# A nanobody against an archaeal (2Fe-2S)-binding protein

The surface that this nanobody covers on its target, an archaeal (2Fe-2S)-binding protein, consists mainly of a cysteine-rich loop and a neighboring methionine-rich helix. The loop presents small side chains and accessible backbone groups, while the helix presents long, flexible, mostly nonpolar side chains.

Target sequence: MAKVYIINDDKWVDVPDGENLGKLDGQSSILFACHEGVCGSCLSHIVEGKENLEEPSDYEKQMLEMMGASEDQRLLCITKIKGGEVKVKQ

Starting nanobody: EVQLVESGGGQVETGGSLRLSCQASGSLDSQRILAWFRQRPGKEREFVATIFVKYNFPTYGSSVKGRFTISRDNAKSTVYLQMNSLKPEDTAVYYCYARGYYSQSWGQGTQVTVSS

Folding the sequences together gives this model.
């Protein structure tokens, strides 16, 4: 239903609407590890379609700030896609 | 991208300590994330510890928190992992990792073996 374009791999990955993008683990070259938003492994740029993602939680906002993340970055392991298409680059 | 070389691995008894070093070929401040990962026998690679470079903020995996400390020495371009109170389940190949804005680098790994 929803689709994520992995710029690093030049491919689309299908995910259910509302799914946590940690589901991409093992389906792309994007690095995942802790799945808890603490290690920064899944930190990725949202190149297109950020409006299709749920807004970051207060927890994610705090972690992104402590990590020094750019405004276009999200912690994919704790990010949900509402639907539609999103393009990401790690 | 930086090159990373780990050292300091070896064999140690349960309860012992080891300090791992990771020498980088360039400035650590050019990176955004510095980390240690490990791969235990028959397991997937797992997060051990990370420093987020901008604010020098460390995080730890739950299994090592309180026993391991990640640190760095910018003058020596070196990242450290101090491992105390070692357990047999800490036996693994330990990998140094660095991520810049456009790049990431892995070391080749150093073996740590904790005997009972």
């Amino acid at each position: 239903m929803a689709k994520v374009y992995i710029i690093n791999d030049d491919k689309w990955v299908d995910v259910p609407d509302g799914e946590n993008l940690g589901k991409l683990d093992g389906q792309s070259s994007i690095l995942f590890a802790c799945h808890e938003g603490v290690c920064g492994s899944c930190l990725s740029h949202i190149v297109e379609g950020k409006e299709n993602l749920e807004e970051p939680s207060d927890y994610e906002k705090q972690m992104l700030e402590m990590m020094g993340a750019s405004e276009d970055q999200r912690l994919l392991c704790i990010t949900k896609i509402k639907g539609g298409e999103v393009k990401v680059k790690q | 991208e930086v090159q990373l070389v780990e050292s300091g691995g070896g064999q140690v008894e349960t309860g012992g300590s080891l300090r791992l070093s990771c020498q980088a070929s360039g400035s650590l401040d050019s990176q955004r994330i510095l980390a240690w990962f490990r791969q235990r026998p028959g397991k997937e690679r797992e997060f051990v510890a990370t420093i987020f470079v901008k604010y020098n903020f460390p995080t730890y995996g739950s299994s090592v928190k309180g026993r391991f400390t990640i640190s760095r020495d910018n003058a020596k371009s070196t990242v450290y992992l101090q491992m105390n109170s070692l357990k047999p389940e800490d036996t693994a190949v330990y990998y140094c990792y660095a991520r810049g804005y456009y790049s990431q680098s892995w070391g080749q790994g150093t073996q740590v073996t904790v005997s009972s």

All structures and effects on binding described here are computed, and none has been measured. Residues are numbered sequentially along each chain, without an antibody numbering scheme.

In the starting model, the binder's second complementarity-determining region (CDR2) spans loop and helix. Its T50 and T59 hydrogen-bond to the loop backbone, while F52, Y55 and F57 rest against the helix. CDR1 reaches target G40 and G68, and R99 of CDR3 bonds to the backbone of target G40, S41 and L43. Framework residues F37, F47 and W106 cover more of the loop. Each step makes one replacement in the parent, meaning the best design so far, and is judged against it.

## CDR1 at the cysteine-rich loop

The first step, I33N, replaces a CDR1 isoleucine that lies against target G40. Predicted affinity falls, and the isoleucine stays. The asparagine only grazes target C39, and binder T50 loses its hydrogen bond to that residue's backbone. New contacts from binder R32 to target Q73 and binder F57 to target M63 do not compensate. A polar amide is probably a poor substitute for nonpolar packing here.

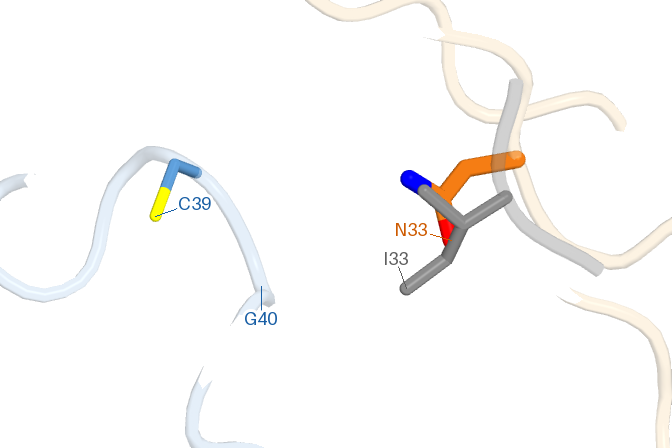
Binder I33N beside target C39 and G40, with the old side chain in gray, the new one in orange and target residues in blue. Only one of the repeated predictions is pictured each time, with dashes for its possible hydrogen bonds; a bond that most other predictions lack is treated as absent in the text.

## CDR3 and the tip of CDR2

Q104W puts tryptophan in place of a CDR3 glutamine that just brushes target L31. The variant comes out far behind in the prediction and is dropped. The indole lies against target Q90, binder R99 gains packing with target L43, and binder F52 trades target G40 for M63 and M66. These added contacts do not explain so large a loss, although they suggest that the bulky ring disturbs the fit elsewhere.

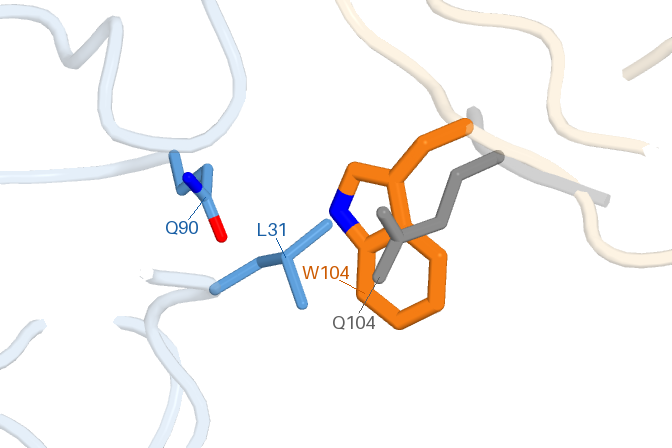
Binder Q104W with target L31 and Q90.

In CDR2, Y55D exchanges a tyrosine resting on target M66 for aspartate. This is predicted to weaken binding greatly, so the tyrosine is retained. The model no longer places the binder reliably, leaving no new contacts to interpret. Plausibly the methionine loses its aromatic cover, and the new negative charge is also repelled by nearby target E65.

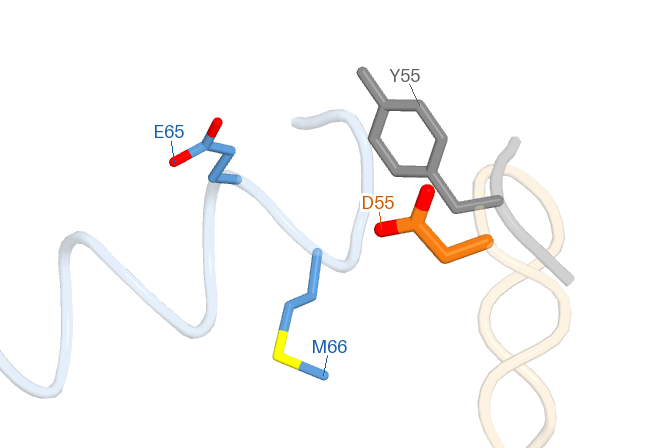
Binder Y55D with target E65 and M66.

Y101F removes the hydroxyl from a CDR3 tyrosine that touches target H45. Predicted affinity is essentially unchanged, and the parent stands. The phenylalanine has no persistent partner on the target, which suggests that neither the hydroxyl nor the histidine contact contributes much.

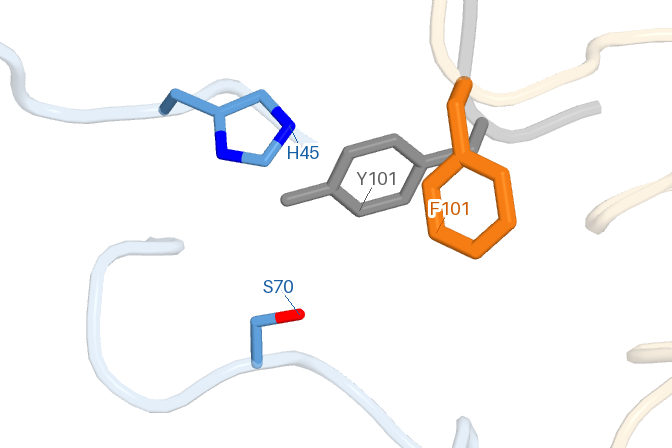
Binder Y101F with target H45 and S70.

Q104M returns to the glutamine at the edge of target L31, this time with a flexible nonpolar side chain. The replacement is computed to be unfavorable and is not kept. Like tryptophan, methionine reaches target Q90, and binder F52 again leaves target G40. Gains elsewhere, including a salt bridge from binder K54 to target E65, are not enough. Both variants may suffer from the same rearrangement, or from losing the glutamine's polar amide.

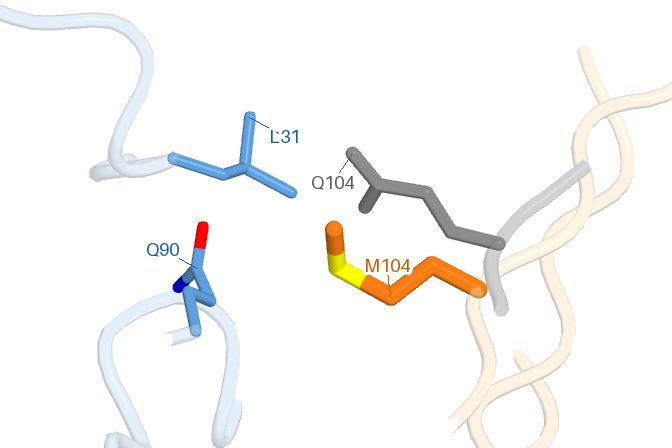
Binder Q104M with target L31 and Q90.

## Between the loop and the helix

T59L substitutes leucine for a CDR2 threonine that hydrogen-bonds to the backbone of target V38. Predicted affinity rises, and this variant becomes the parent. The leucine side chain cannot make that bond. It settles against target M63 instead, and the whole binder shifts. Binder R32 gains packing with target L43 and a bond to the M67 backbone, while binder I33 moves from target G40 to C39. Binder F47 and T50 give up their contacts with C39. The benefit probably comes from pairing a hydrocarbon side chain with methionine, together with the new seating of CDR1. A hydrogen bond can be worth surrendering, since its partners must shed water to form it.

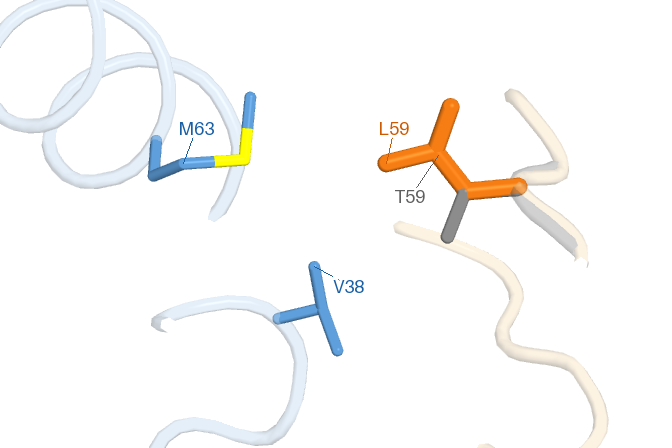
Binder T59L with target V38 and M63, the old binder laid onto the new pose.

In this parent, binder F52 touches target V38 in the loop and M63, M66 and M67 in the helix. F52Y adds a hydroxyl to its ring. The change is predicted to weaken binding and is set aside. Tyrosine forms a hydrogen bond to the V38 backbone and keeps its packing with V38, M66 and M67, but loses M63. Binder L59 also leaves M63 for V38. The new bond apparently fails to repay the lost coverage of the helix.

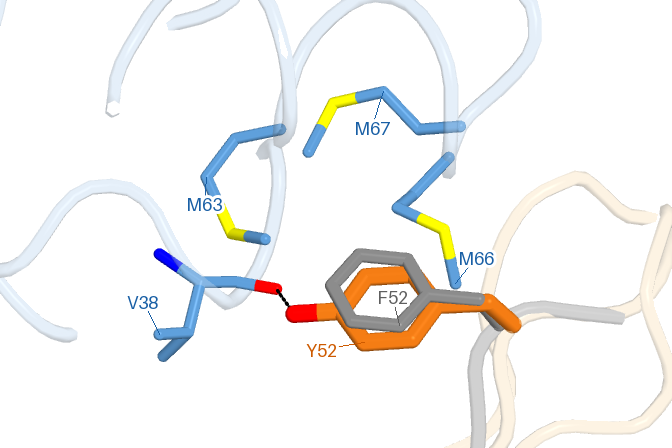
Binder F52Y among target V38, M63, M66 and M67.

I33Y introduces an aromatic ring where the CDR1 isoleucine now meets target C39 and M67. It is predicted to be severely damaging, and the parent is unchanged. No dependable bound arrangement emerges. The likely difficulty is size, as the space between loop and helix may not admit a long, rigid side chain.

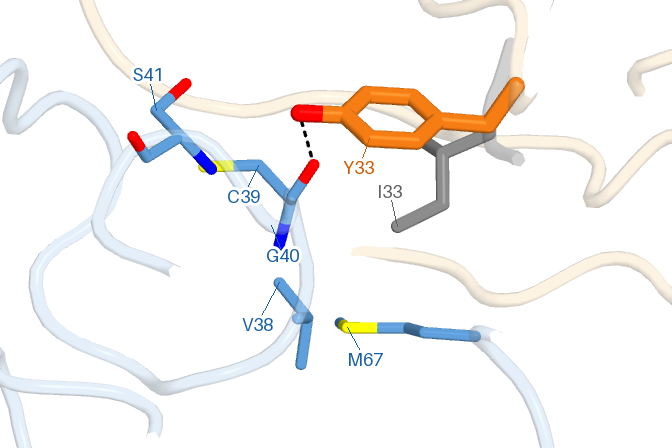
Binder I33Y with target V38, C39, G40, S41 and M67.

With F52M, a flexible thioether chain replaces the ring that lies between target V38 and the helix methionines. Predicted affinity falls steeply, so phenylalanine remains. The binder's position on the target becomes uncertain. Nonpolar character alone seems insufficient here: a flat ring gives the target's mobile methionines a broad, firm face that another methionine cannot offer.

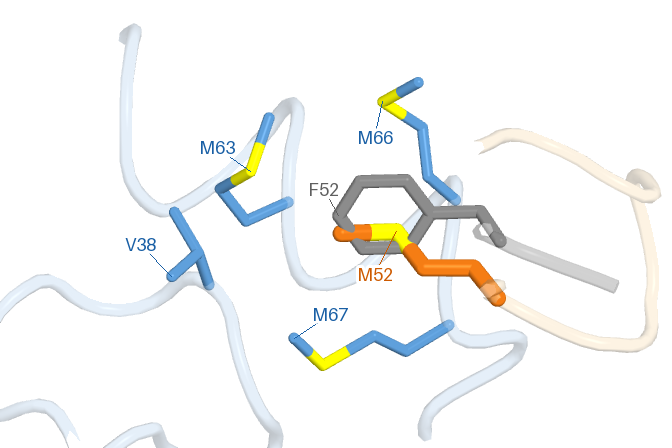
Binder F52M among target V38, M63, M66 and M67.

I33V shortens by one carbon the side chain in contact with target C39 and M67. The variant comes out ahead in the prediction and becomes the parent, carrying T59L with it. Valine keeps both partners, and binder Y97 loses a hydrogen bond to the C39 backbone, so the contacts do not account for the gain. Read alongside the asparagine and tyrosine results, it suggests a tight site that suits a compact, nonpolar residue.

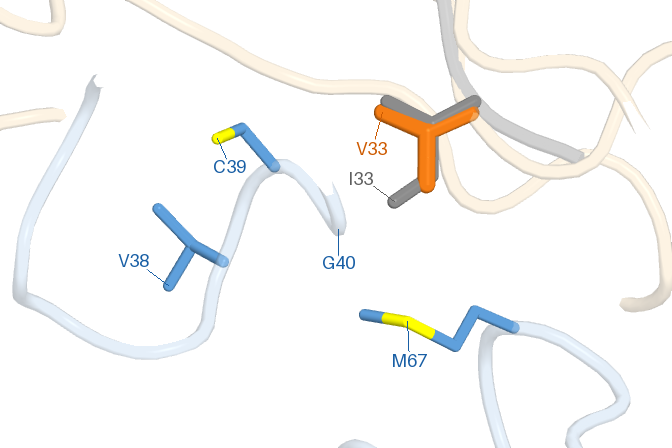
Binder I33V with target V38, C39, G40 and M67.

## The end of the helix

R32Y replaces a CDR1 arginine that lies along target L43 and M67 and hydrogen-bonds to Q73 and to the backbone of M67 and G68. This is computed to be strongly unfavorable, and arginine is kept. Tyrosine retains only the L43 contact. Backbone carbonyls at the C-terminal end of a helix lack their usual partners, and arginine can donate to several acceptors at once. A single hydroxyl probably cannot stand in for that network.

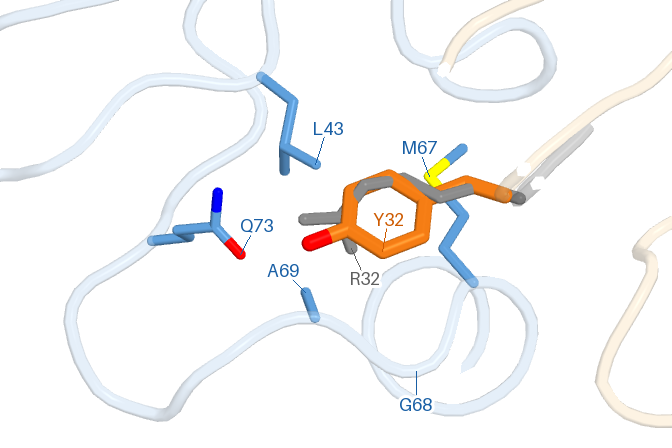
Binder R32Y with target L43, M67, G68, A69 and Q73.

## Aromatic side chains across the loop and helix

Binder Y97, in CDR3, rests on target C39 and S41 and bonds to the S41 backbone. Y97F takes away its hydroxyl. The replacement is predicted to be tolerated, with no clear gain, and is not carried forward. Phenylalanine preserves the packing without the hydrogen bond, implying that the ring supplies most of this position's value.

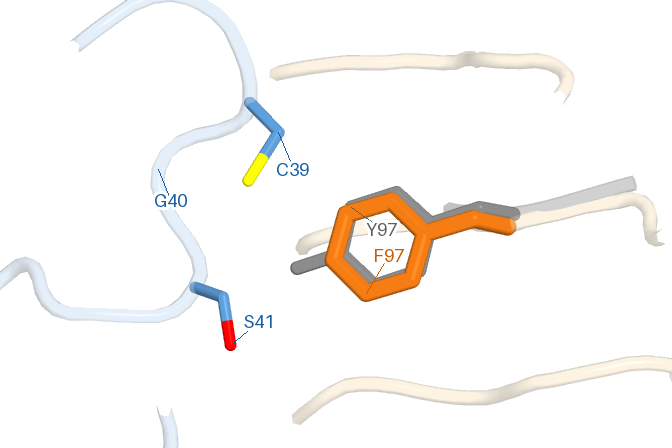
Binder Y97F with target C39, G40 and S41.

F52I places a branched aliphatic residue where the phenyl ring meets target V38, M63, M66 and M67. The variant finishes far behind the parent in the prediction and is discarded. Its mode of binding cannot be assigned with confidence. As with methionine, the missing aromatic face is a likely cause, and the shorter isoleucine may also fail to span loop and helix.

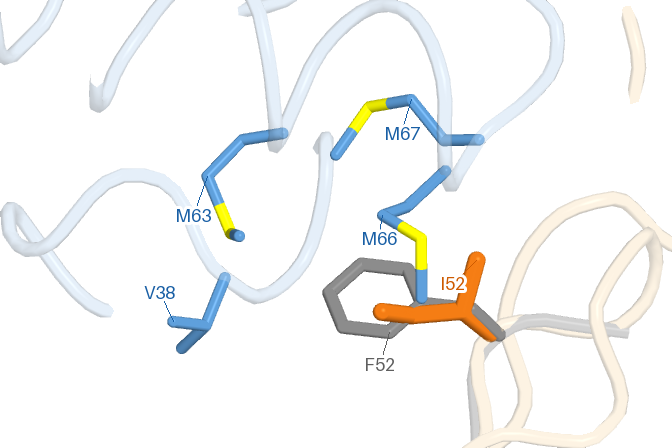
Binder F52I with target V38, M63, M66 and M67, the variant laid onto the earlier design's pose.

Y101H gives a smaller, more polar ring to a CDR3 position that now only skims target M67 and G68. Predicted affinity holds about level, and tyrosine stays. Histidine makes no lasting contact with the target. Together with the phenylalanine result, this points to a peripheral position with little influence.

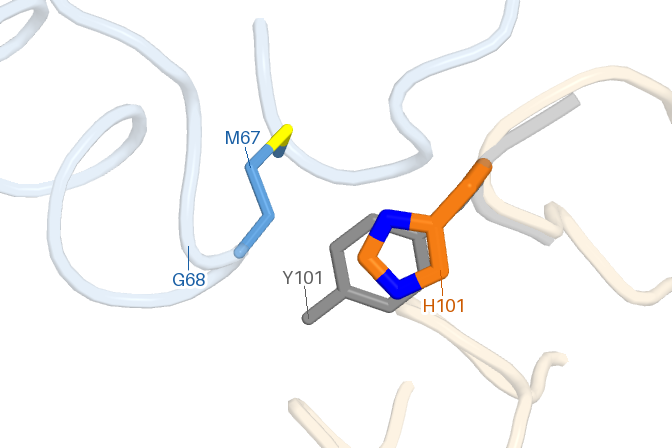
Binder Y101H with target M67 and G68.

F57W enlarges a CDR2 ring that leans on target M66. The change is computed to be neutral, so the parent keeps phenylalanine. Tryptophan touches the same methionine and finds no further partner. There appears to be room for the larger ring but little for its extra surface to cover.

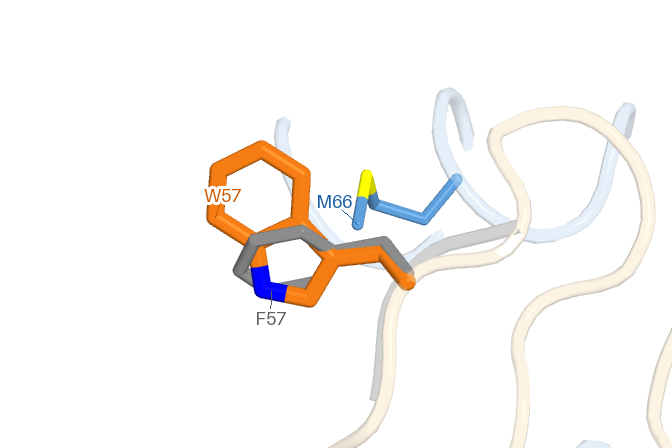
Binder F57W with target M66.

Y97W brings tryptophan to the CDR3 site where tyrosine covers target C39 and S41 and bonds to the latter's backbone. Predicted affinity falls sharply, and the replacement is rejected. The model settles on no reliable complex. Because phenylalanine is tolerated here, the lost hydroxyl is an unlikely cause. More probably the wider indole does not fit against the loop.

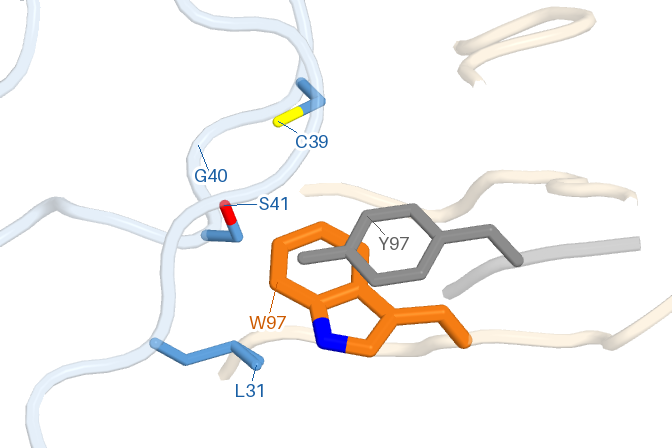
Binder Y97W with target L31, C39, G40 and S41.

F52N puts a small amide in place of the ring surrounded by target V38, M63, M66 and M67. It is predicted to weaken binding drastically, and F52 is again retained. No well-defined placement of the binder results. Asparagine presumably leaves the space underfilled while bringing polar groups into largely nonpolar surroundings.

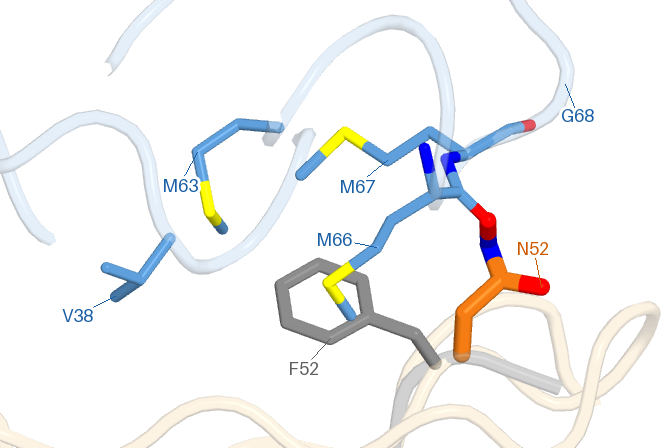
Binder F52N with target V38, M63, M66, M67 and G68.

Y55F removes the hydroxyl from the CDR2 tyrosine that, in this parent, lies against target E65 and M66 and hydrogen-bonds to E65. Variant and parent come out about even in the prediction, and the parent is kept. Phenylalanine maintains the packing but loses the bond. Set beside the earlier aspartate result, this suggests that the ring matters more than a hydrogen bond that water could readily replace.

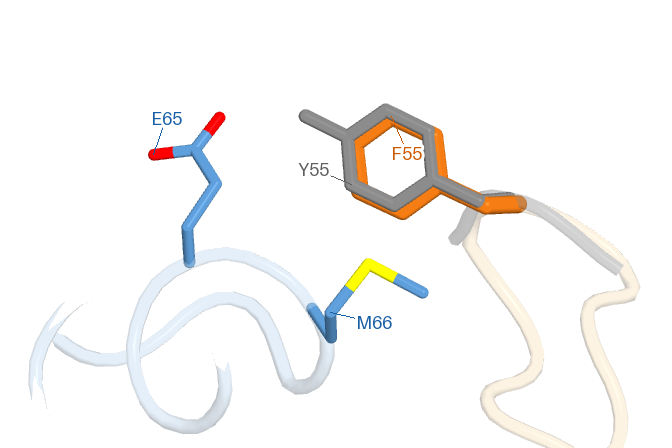
Binder Y55F with target E65 and M66.

## The whole interface

The best design overall carries T59L and I33V, and its predicted affinity is far higher than that of the starting nanobody.

Final nanobody: EVQLVESGGGQVETGGSLRLSCQASGSLDSQRVLAWFRQRPGKEREFVATIFVKYNFPLYGSSVKGRFTISRDNAKSTVYLQMNSLKPEDTAVYYCYARGYYSQSWGQGTQVTVSS

Its interface is modelled with confidence and differs from the start well beyond the two replaced residues. Binder F47 and T50 now engage target V38, binder K54 forms a salt bridge with target E65, and binder Q104 hydrogen-bonds to target S41.

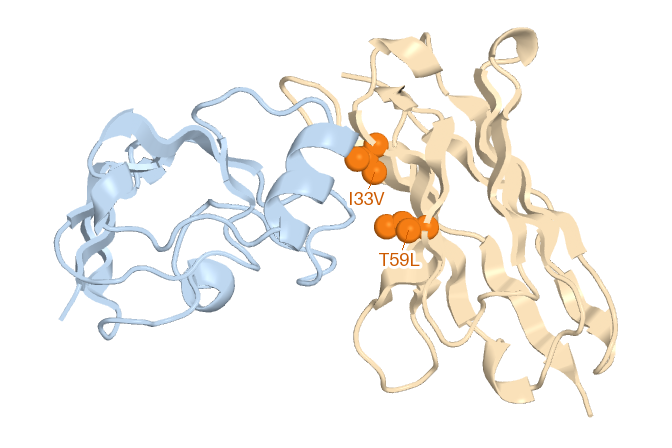
The final complex, with the target in pale blue, the binder in pale orange and the side chains that differ from the start as orange spheres.

Against this target, the predictions favor close nonpolar coverage of the helix methionines and the adjoining loop. Binder position 52 is best served by phenylalanine: tyrosine is computed to be worse, and methionine, isoleucine and asparagine much worse. Leucine is favored over threonine at 59, where it reaches target M63. Position 33 calls for a small branched hydrocarbon, with valine ahead of isoleucine, and arginine is favored at 32, where it bonds to the end of the helix.

At binder positions 55 and 97, the predictions accept either tyrosine or phenylalanine. Position 57 also accommodates tryptophan, and 101 is indifferent to the rings tried. Binder R99 and the framework aromatics hold the loop in the model, although no step tests them. The choices that the predictions advise against are a polar or bulky residue at 33, tyrosine at 32, loss of the ring at 52, aspartate at 55, tryptophan at 97, and a large nonpolar side chain in place of Q104.